# A nanobody against a DUF4242 domain-containing protein

The target was a DUF4242 domain-containing protein from Dehalococcoidia bacterium.

Target sequence: MGLYKVRRVVGELAQDEVDAAALRSIWCLSDYPNVTWHHSMWDKEAGELICLYEAPNEEIIREHAEAARLPCDEVREVSFIDPQEYLHG

Starting nanobody, numbered sequentially along the chain: EVQLLESGGGLVQPGGSLRLSCAASGRTSSIFAIGWFRQAPGKGREFVATIFPIGDVTYYGDSVKGRFTISRDNSKNTAYLQMNSLRAEDTAVYYCAADDRGATSFTAPEEYNYWGQGTQVTVSS

Predicted complex (target, then binder):
Amino acid sequence: MGLYKVRRVVGELAQDEVDAAALRSIWCLSDYPNVTWHHSMWDKEAGELICLYEAPNEEIIREHAEAARLPCDEVREVSFIDPQEYLHG
Amino acid sequence: EVQLLESGGGLVQPGGSLRLSCAASGRTSSIFAIGWFRQAPGKGREFVATIFPIGDVTYYGDSVKGRFTISRDNSKNTAYLQMNSLRAEDTAVYYCAADDRGATSFTAPEEYNYWGQGTQVTVSS
């Protein structure tokens, strides 16, 4: 299991098109029980989505993207850096 | 294949309410989105509302937000459109539509591949 950043070049999208893409992703995830979608960032000016997934490997992420008909321009394994790990109360 | 059957249309006074039903049959487990469009004479089909069986997520057209509620009954494979505070401009033929392909835009009628025959809603004093 690893954490993956997925870059998707989507161009100019309306809000309903992004919502539909999100719902397709969830709809297809029922076939991938070992894949978890955390969240995504939408860079409207760049026309890109940056999505964070937890998955066994990169190949499964690309298979899910193909099933959901989502662009999959870059997949890279990443790690979280969480500020809370450096703070104490 | 999916078949859709609408019911519940009729004549109502302004401010009144109606509930439309859309009974789905066939391969209903494959439905990604099910919703309602409406068409007034001389106009194109306008998006009214849609519901996604995944999570029962709902969306509404701007002209109906706060007045219309879409819902569904999983056990009956039926979607409902509760229409409240009806206005003359709501007069139209209302169509149930379904998509089993994973639409890229759920407000676009061309993204839905199954359609009912339509039911007339007339709001008149």

All structures and changes in binding described here were computed, not measured.

## CDR3 and CDR1 along the target helix

The first variant, p.Ser105Gly, removed a CDR3 hydroxyl that formed a hydrogen bond with the target's Asp16. Computed binding was essentially unchanged, and the starting design remained the parent sequence. Glycine only grazed target Asp16 and Ala20, while binder Ile54 and Phe106 lost their packing against target Trp27 and Ala20, respectively. The serine's bond appeared dispensable, perhaps because binder Thr107 also bonded to Asp16.

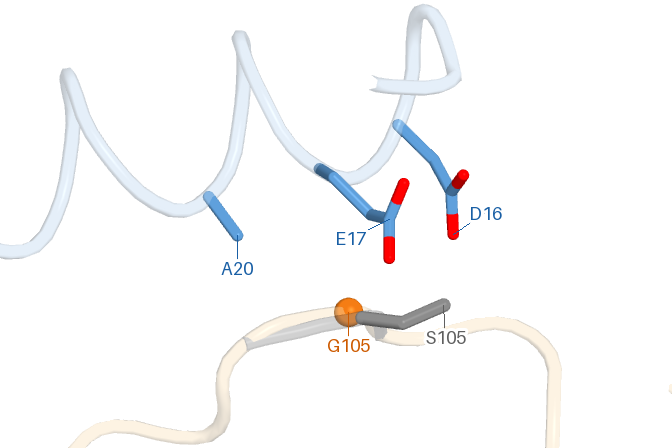
The p.Ser105Gly site, with the old residue in gray, the new one in orange and target Asp16, Glu17 and Ala20 in blue. In every panel, a dashed line is a polar contact in that particular model; only those that persist from model to model count as bonds in the text.

In p.Ala103Tyr, an aromatic ring replaced the methyl group of a CDR3 residue whose backbone was hydrogen-bonded to target Arg24. This variant scored far below the parent sequence. No reliable bound structure emerged, so the cause was uncertain, but a long, rigid side chain may have been hard to fit so close to the target.

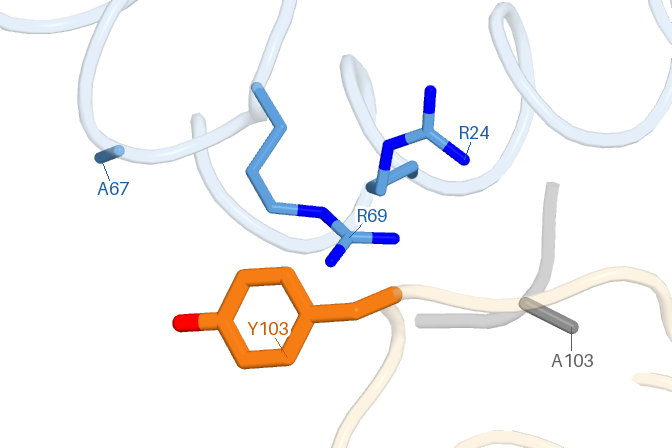
Mutation p.Ala103Tyr beside target Arg24, Ala67 and Arg69.

Further along CDR3, p.Phe106Gln exchanged a ring lying against target Asp16, Asp19 and Ala20 for a polar amide. Predicted binding was weaker. Glutamine packed only against Asp16, and binder Ser105 and Thr107 both lost their hydrogen bonds to that residue. The phenyl ring probably covered this stretch of helix, and steadied its own neighbours, better than a flexible chain could.

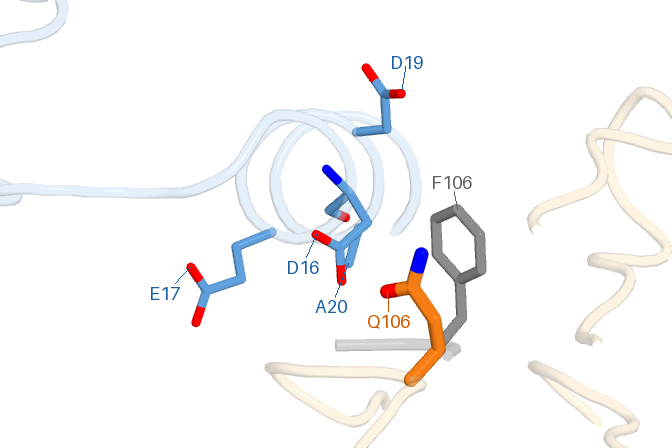
Mutation p.Phe106Gln with target Asp16, Glu17, Asp19 and Ala20.

The mutation p.Phe32Val shortened a CDR1 side chain that rested on target Leu23, Arg24 and Trp27. Computed binding went down sharply, and the complex could not be modelled with confidence. Those target residues span a turn of helix and offer a broad, largely nonpolar surface, which valine was presumably unable to cover as the ring had.

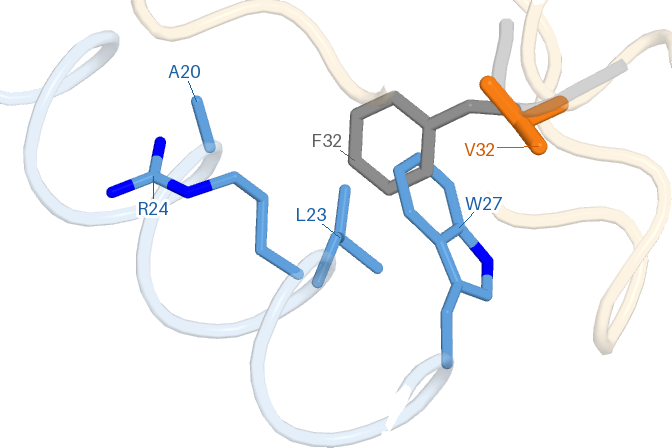
Mutation p.Phe32Val facing target Ala20, Leu23, Arg24 and Trp27.

Back in CDR3, p.Gly102Tyr added a large side chain where the binder's backbone formed a hydrogen bond with Arg69, in a target loop. The result was a much poorer predicted binder with no dependable docked arrangement. Glycine can approach a surface closely and adopt backbone angles unfavourable to other residues, and either property might have been needed here.

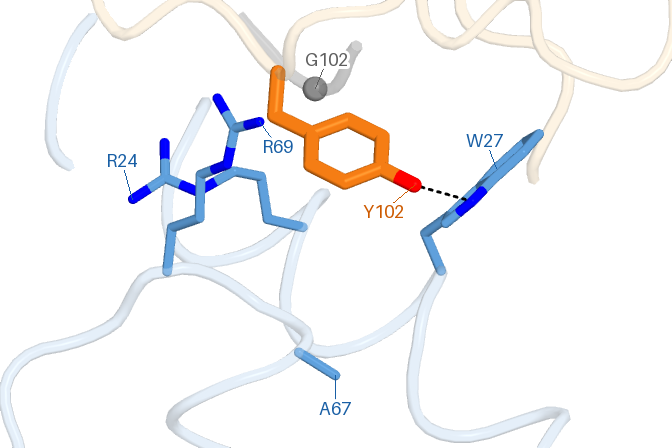
Mutation p.Gly102Tyr among target Arg24, Trp27, Ala67 and Arg69.

The conservative p.Ser105Thr added a methyl group beside the hydroxyl that bonded to target Asp16. It scored level with the parent sequence and was not retained. Threonine kept the hydrogen bond, although binder Phe106 no longer packed against target Ala20. The site seemed to have room for the methyl but little use for it.

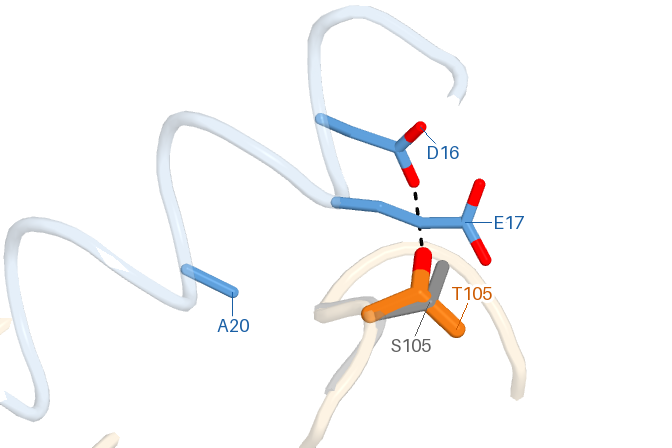
Mutation p.Ser105Thr near target Asp16, Glu17 and Ala20.

## Around the target's Arg24, Arg69 and Asp16

The variant p.Thr104Tyr enlarged a CDR3 residue that only brushed target Asp16, Glu17, Ala20, Arg24 and Arg69. Computed binding went up, and this variant became the parent sequence. Tyrosine packed against both arginines and formed a hydrogen bond with Arg69. An aromatic face suits arginine's flat, charged guanidinium group and its aliphatic stem, so the gain probably came from turning a loose approach into close contact with both helix and loop.

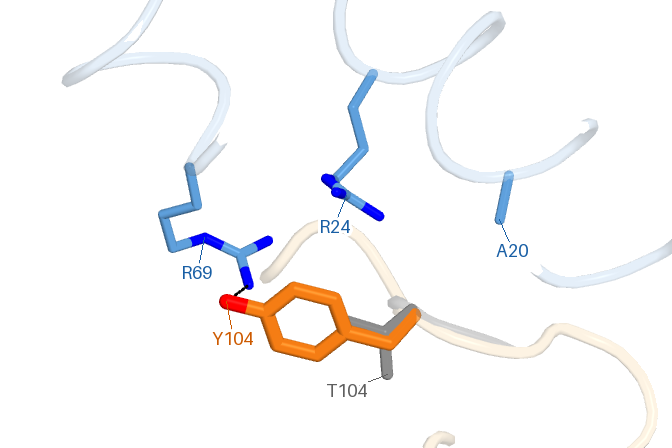
Mutation p.Thr104Tyr with target Ala20, Arg24 and Arg69.

On this background, p.Phe32Leu put a sizeable aliphatic group in place of the CDR1 ring that met target Leu23, Arg24 and Trp27. Predicted binding was much weaker, and the binder's placement was uncertain. Taken with the valine result, this suggested that hydrophobicity alone was insufficient and that the site favoured the reach or flat shape of phenylalanine.

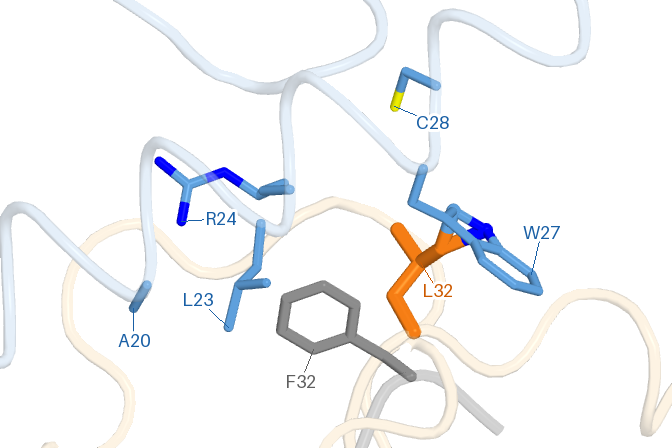
Mutation p.Phe32Leu facing target Ala20, Leu23, Arg24, Trp27 and Cys28.

With p.Gly102Pro, the flexible CDR3 residue whose backbone bonded to target Arg69 became a constrained one. The mutation was predicted to impair binding severely and yielded no trustworthy complex. Proline restricts the backbone, lacks an amide hydrogen and adds bulk, any of which could have disturbed the loop's close approach.

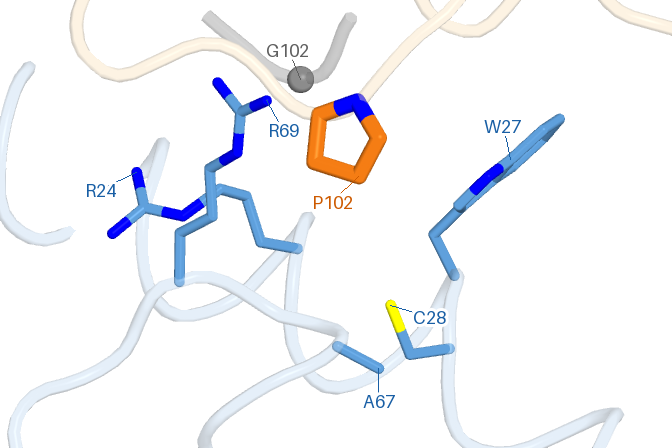
Mutation p.Gly102Pro among target Arg24, Trp27, Cys28, Ala67 and Arg69.

Next, p.Phe106Trp widened the CDR3 ring that covered target Asp16, Asp19 and Ala20. The variant scored below the parent sequence. Tryptophan kept the two aspartates but not Ala20, and packing was also lost between binder Tyr59 and target Leu23 and between binder Thr107 and target Asp16. Since glutamine had also lowered predicted binding, the position seemed to suit a ring of phenylalanine's particular size.

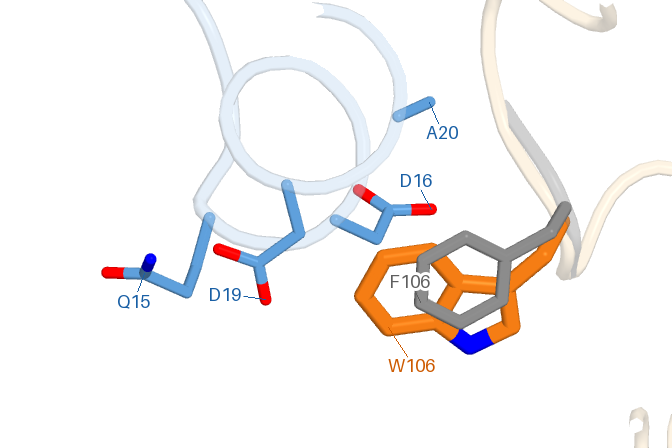
Mutation p.Phe106Trp with target Gln15, Asp16, Asp19 and Ala20.

## Binder Tyr59 and the middle of CDR3

In CDR2, p.Tyr59Ile replaced a ring that, in the current parent sequence, leaned on target Asp19 and Leu23. Computed binding fell steeply. Isoleucine made only glancing contact with Asp19 and no longer packed against Leu23. The shorter, branched side chain probably could not span the distance to the helix, and it offered no polar group to the nearby carboxylate.

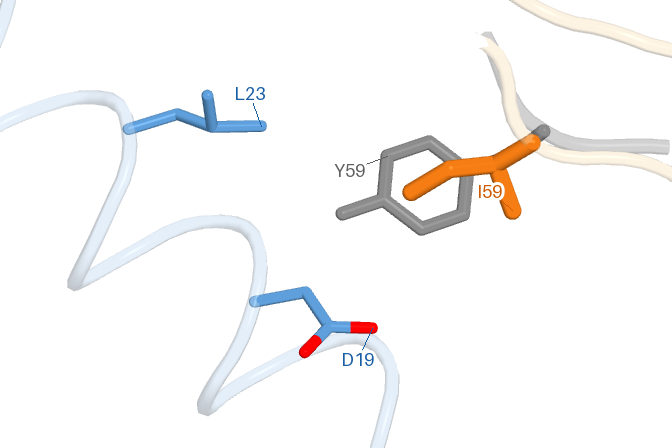
Mutation p.Tyr59Ile opposite target Asp19 and Leu23.

The variant p.Gly102Ala added just a methyl group to the CDR3 backbone that bonded to target Arg69. It was a far poorer predicted binder. The bond survived and alanine gained packing against target Arg24 and Trp27, but binder Tyr59 lost contact with target Leu23, as did binder Phe106 with target Ala20. The methyl may have wedged into a space too tight for it or strained the loop, a reminder that a new contact need not be a favourable one.

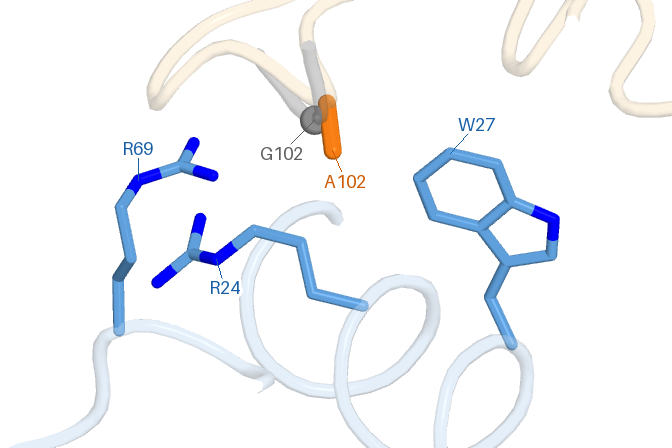
Mutation p.Gly102Ala beside target Arg24, Trp27 and Arg69.

The mutation p.Ser105Ile swapped the hydroxyl bonded to target Asp16 for a branched hydrocarbon. Predicted binding hardly moved, and the parent sequence was kept. Isoleucine packed against target Glu17 instead, while binder Tyr59 traded its packing on target Leu23 for a hydrogen bond to Asp19. Binder Phe106 lost its packing on that aspartate, and binder Thr107 lost its bond to target Asp16. With glycine, threonine and isoleucine all tolerated, position 105 appeared to demand no particular chemistry.

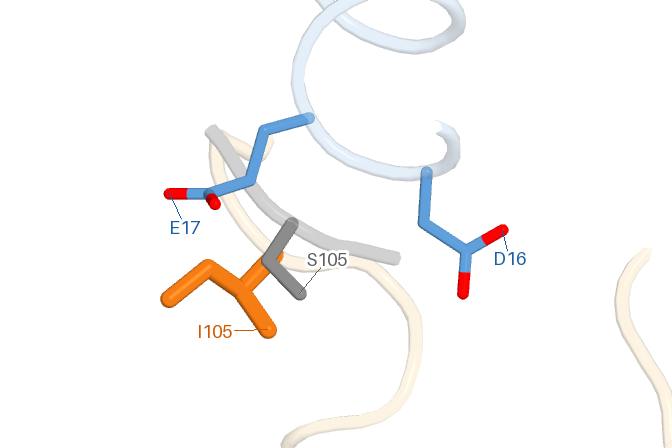
Mutation p.Ser105Ile near target Asp16 and Glu17.

In p.Ala103Leu, a larger aliphatic side chain was placed on the CDR3 residue whose backbone bonded to target Arg24. Predicted binding was stronger, and the mutation joined Tyr104 in the parent sequence. The backbone bond persisted, but no new packing appeared; indeed, binder Tyr59 lost target Leu23, and binder Phe106 lost target Asp19 and Ala20. The contacts therefore did not explain the gain. Leucine may have supported the loop's bound shape while being easier to accommodate than tyrosine.

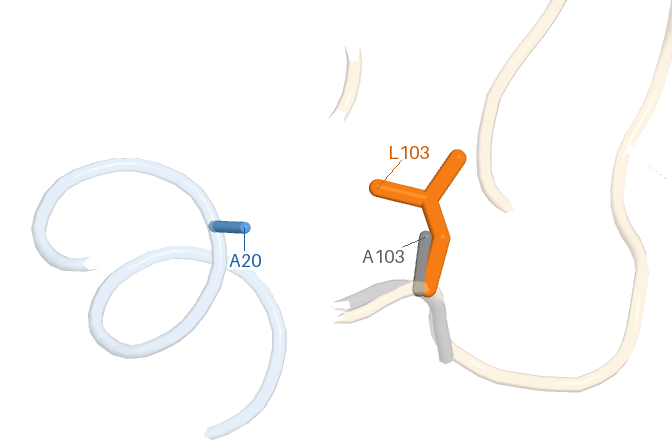
Mutation p.Ala103Leu next to target Ala20.

At the same position, p.Leu103Arg introduced a long, positively charged side chain on the backbone that bonded to target Arg24. Computed binding went down markedly, and no convincing complex was obtained. Repulsion from the target's Arg24 and Arg69 was one possibility. Uncharged tyrosine had also fared badly, however, so a preference for compact, nonpolar side chains fitted the whole series better.

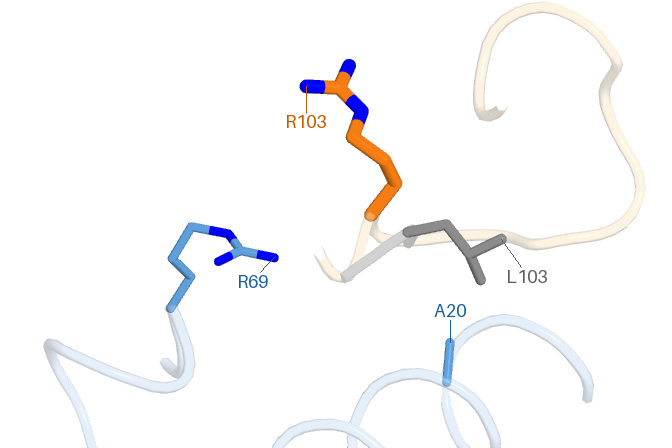
Mutation p.Leu103Arg with target Ala20 and Arg69.

The variant p.Gly102Asp placed a negative charge where the CDR3 backbone bonded to target Arg69. It scored far below the parent sequence. Aspartate kept that bond and packed against target Arg24, yet formed no salt bridge with either arginine. Four very different replacements had now sharply lowered predicted binding, pointing to a need for glycine's minimal size or backbone freedom that an opposite charge could not offset.

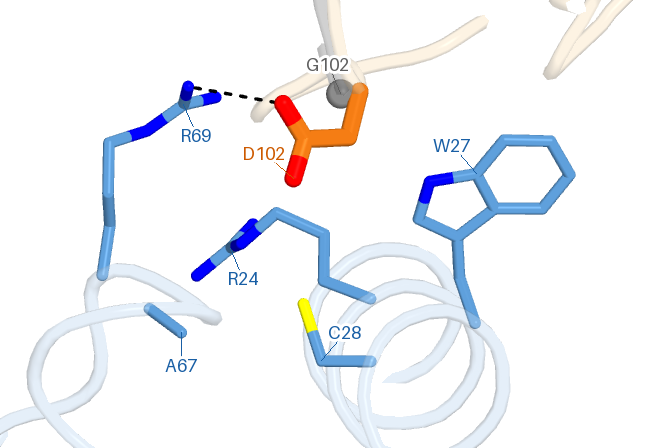
Mutation p.Gly102Asp among target Arg24, Trp27, Cys28, Ala67 and Arg69.

## CDR2 and the backbone beside target Arg69

The CDR2 mutation p.Phe52Met replaced a ring resting on target Leu23 with a flexible, sulfur-containing chain. It was predicted to impair binding greatly. Methionine still packed against Leu23, binder Tyr59 gained a hydrogen bond to target Asp19, and binder Thr107 lost its packing on target Asp16. These modest shifts did not account for so large a drop, although the rigid ring may have fitted more snugly or braced neighbouring binder loops.

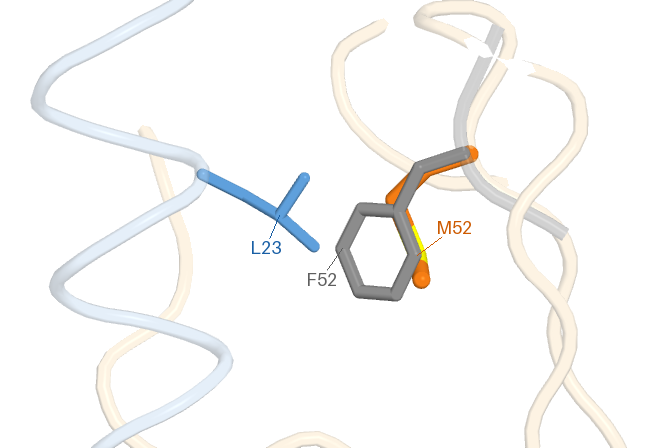
Mutation p.Phe52Met against target Leu23.

In CDR3, p.Arg101Gln removed the charge from a residue that bonded to target Arg69 through its backbone. Computed binding stayed about the same, and the mutation was not carried forward. Glutamine made the same bond, suggesting that the main chain did the work here and the side chain mattered little.

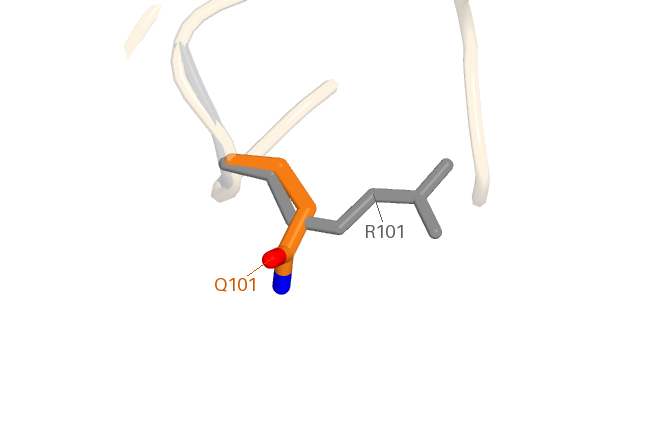
Mutation p.Arg101Gln, with no target residue close enough to be drawn.

The variant p.Ile54Val trimmed one carbon from a CDR2 side chain that, in this parent sequence, packed against target Ile26. It was neither a better nor a poorer predicted binder, so isoleucine stayed. Valine touched both target Ile26 and Trp27, and binder Tyr59 regained its packing on target Leu23. Either branched hydrophobic residue seemed adequate for this nonpolar patch.

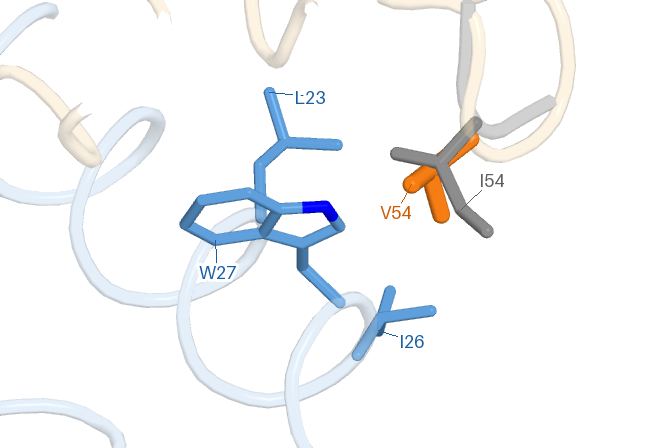
Mutation p.Ile54Val with target Leu23, Ile26 and Trp27.

## The interface as a whole

The best design was p.Ala103Leu+p.Thr104Tyr. Its predicted binding was far stronger than that of the starting nanobody, and its interface was modelled with confidence.

Final sequence: EVQLLESGGGLVQPGGSLRLSCAASGRTSSIFAIGWFRQAPGKGREFVATIFPIGDVTYYGDSVKGRFTISRDNSKNTAYLQMNSLRAEDTAVYYCAADDRGLYSFTAPEEYNYWGQGTQVTVSS

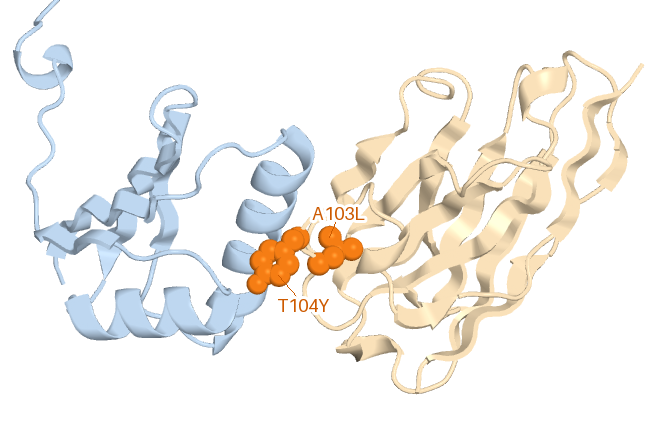
The final complex, with the target in pale blue, the binder in pale orange and the side chains of binder Leu103 and Tyr104 as orange spheres.

The predictions favoured aromatic side chains along the target helix: binder Phe32 against Leu23, Arg24 and Trp27, Phe52 against Leu23, Tyr59 against Asp19, and Phe106 against Asp16. They also favoured tyrosine at binder position 104, where it engaged both target Arg24 and Arg69. Beside it, backbone hydrogen bonds from binder residues 101 to 103 held the same two arginines, with glycine preferred at 102 and leucine at 103. Binder Thr107, which bonded to target Asp16, and Val57, which lay on target Leu23, were never varied.

Binder positions 54, 101 and 105 tolerated the substitutions tried. The changes to avoid, on these predictions, were nonaromatic replacements for the rings at 32, 52, 59 and 106, a larger ring at 106, tyrosine or arginine at 103, and added side chains at 102, even one as small as a methyl group.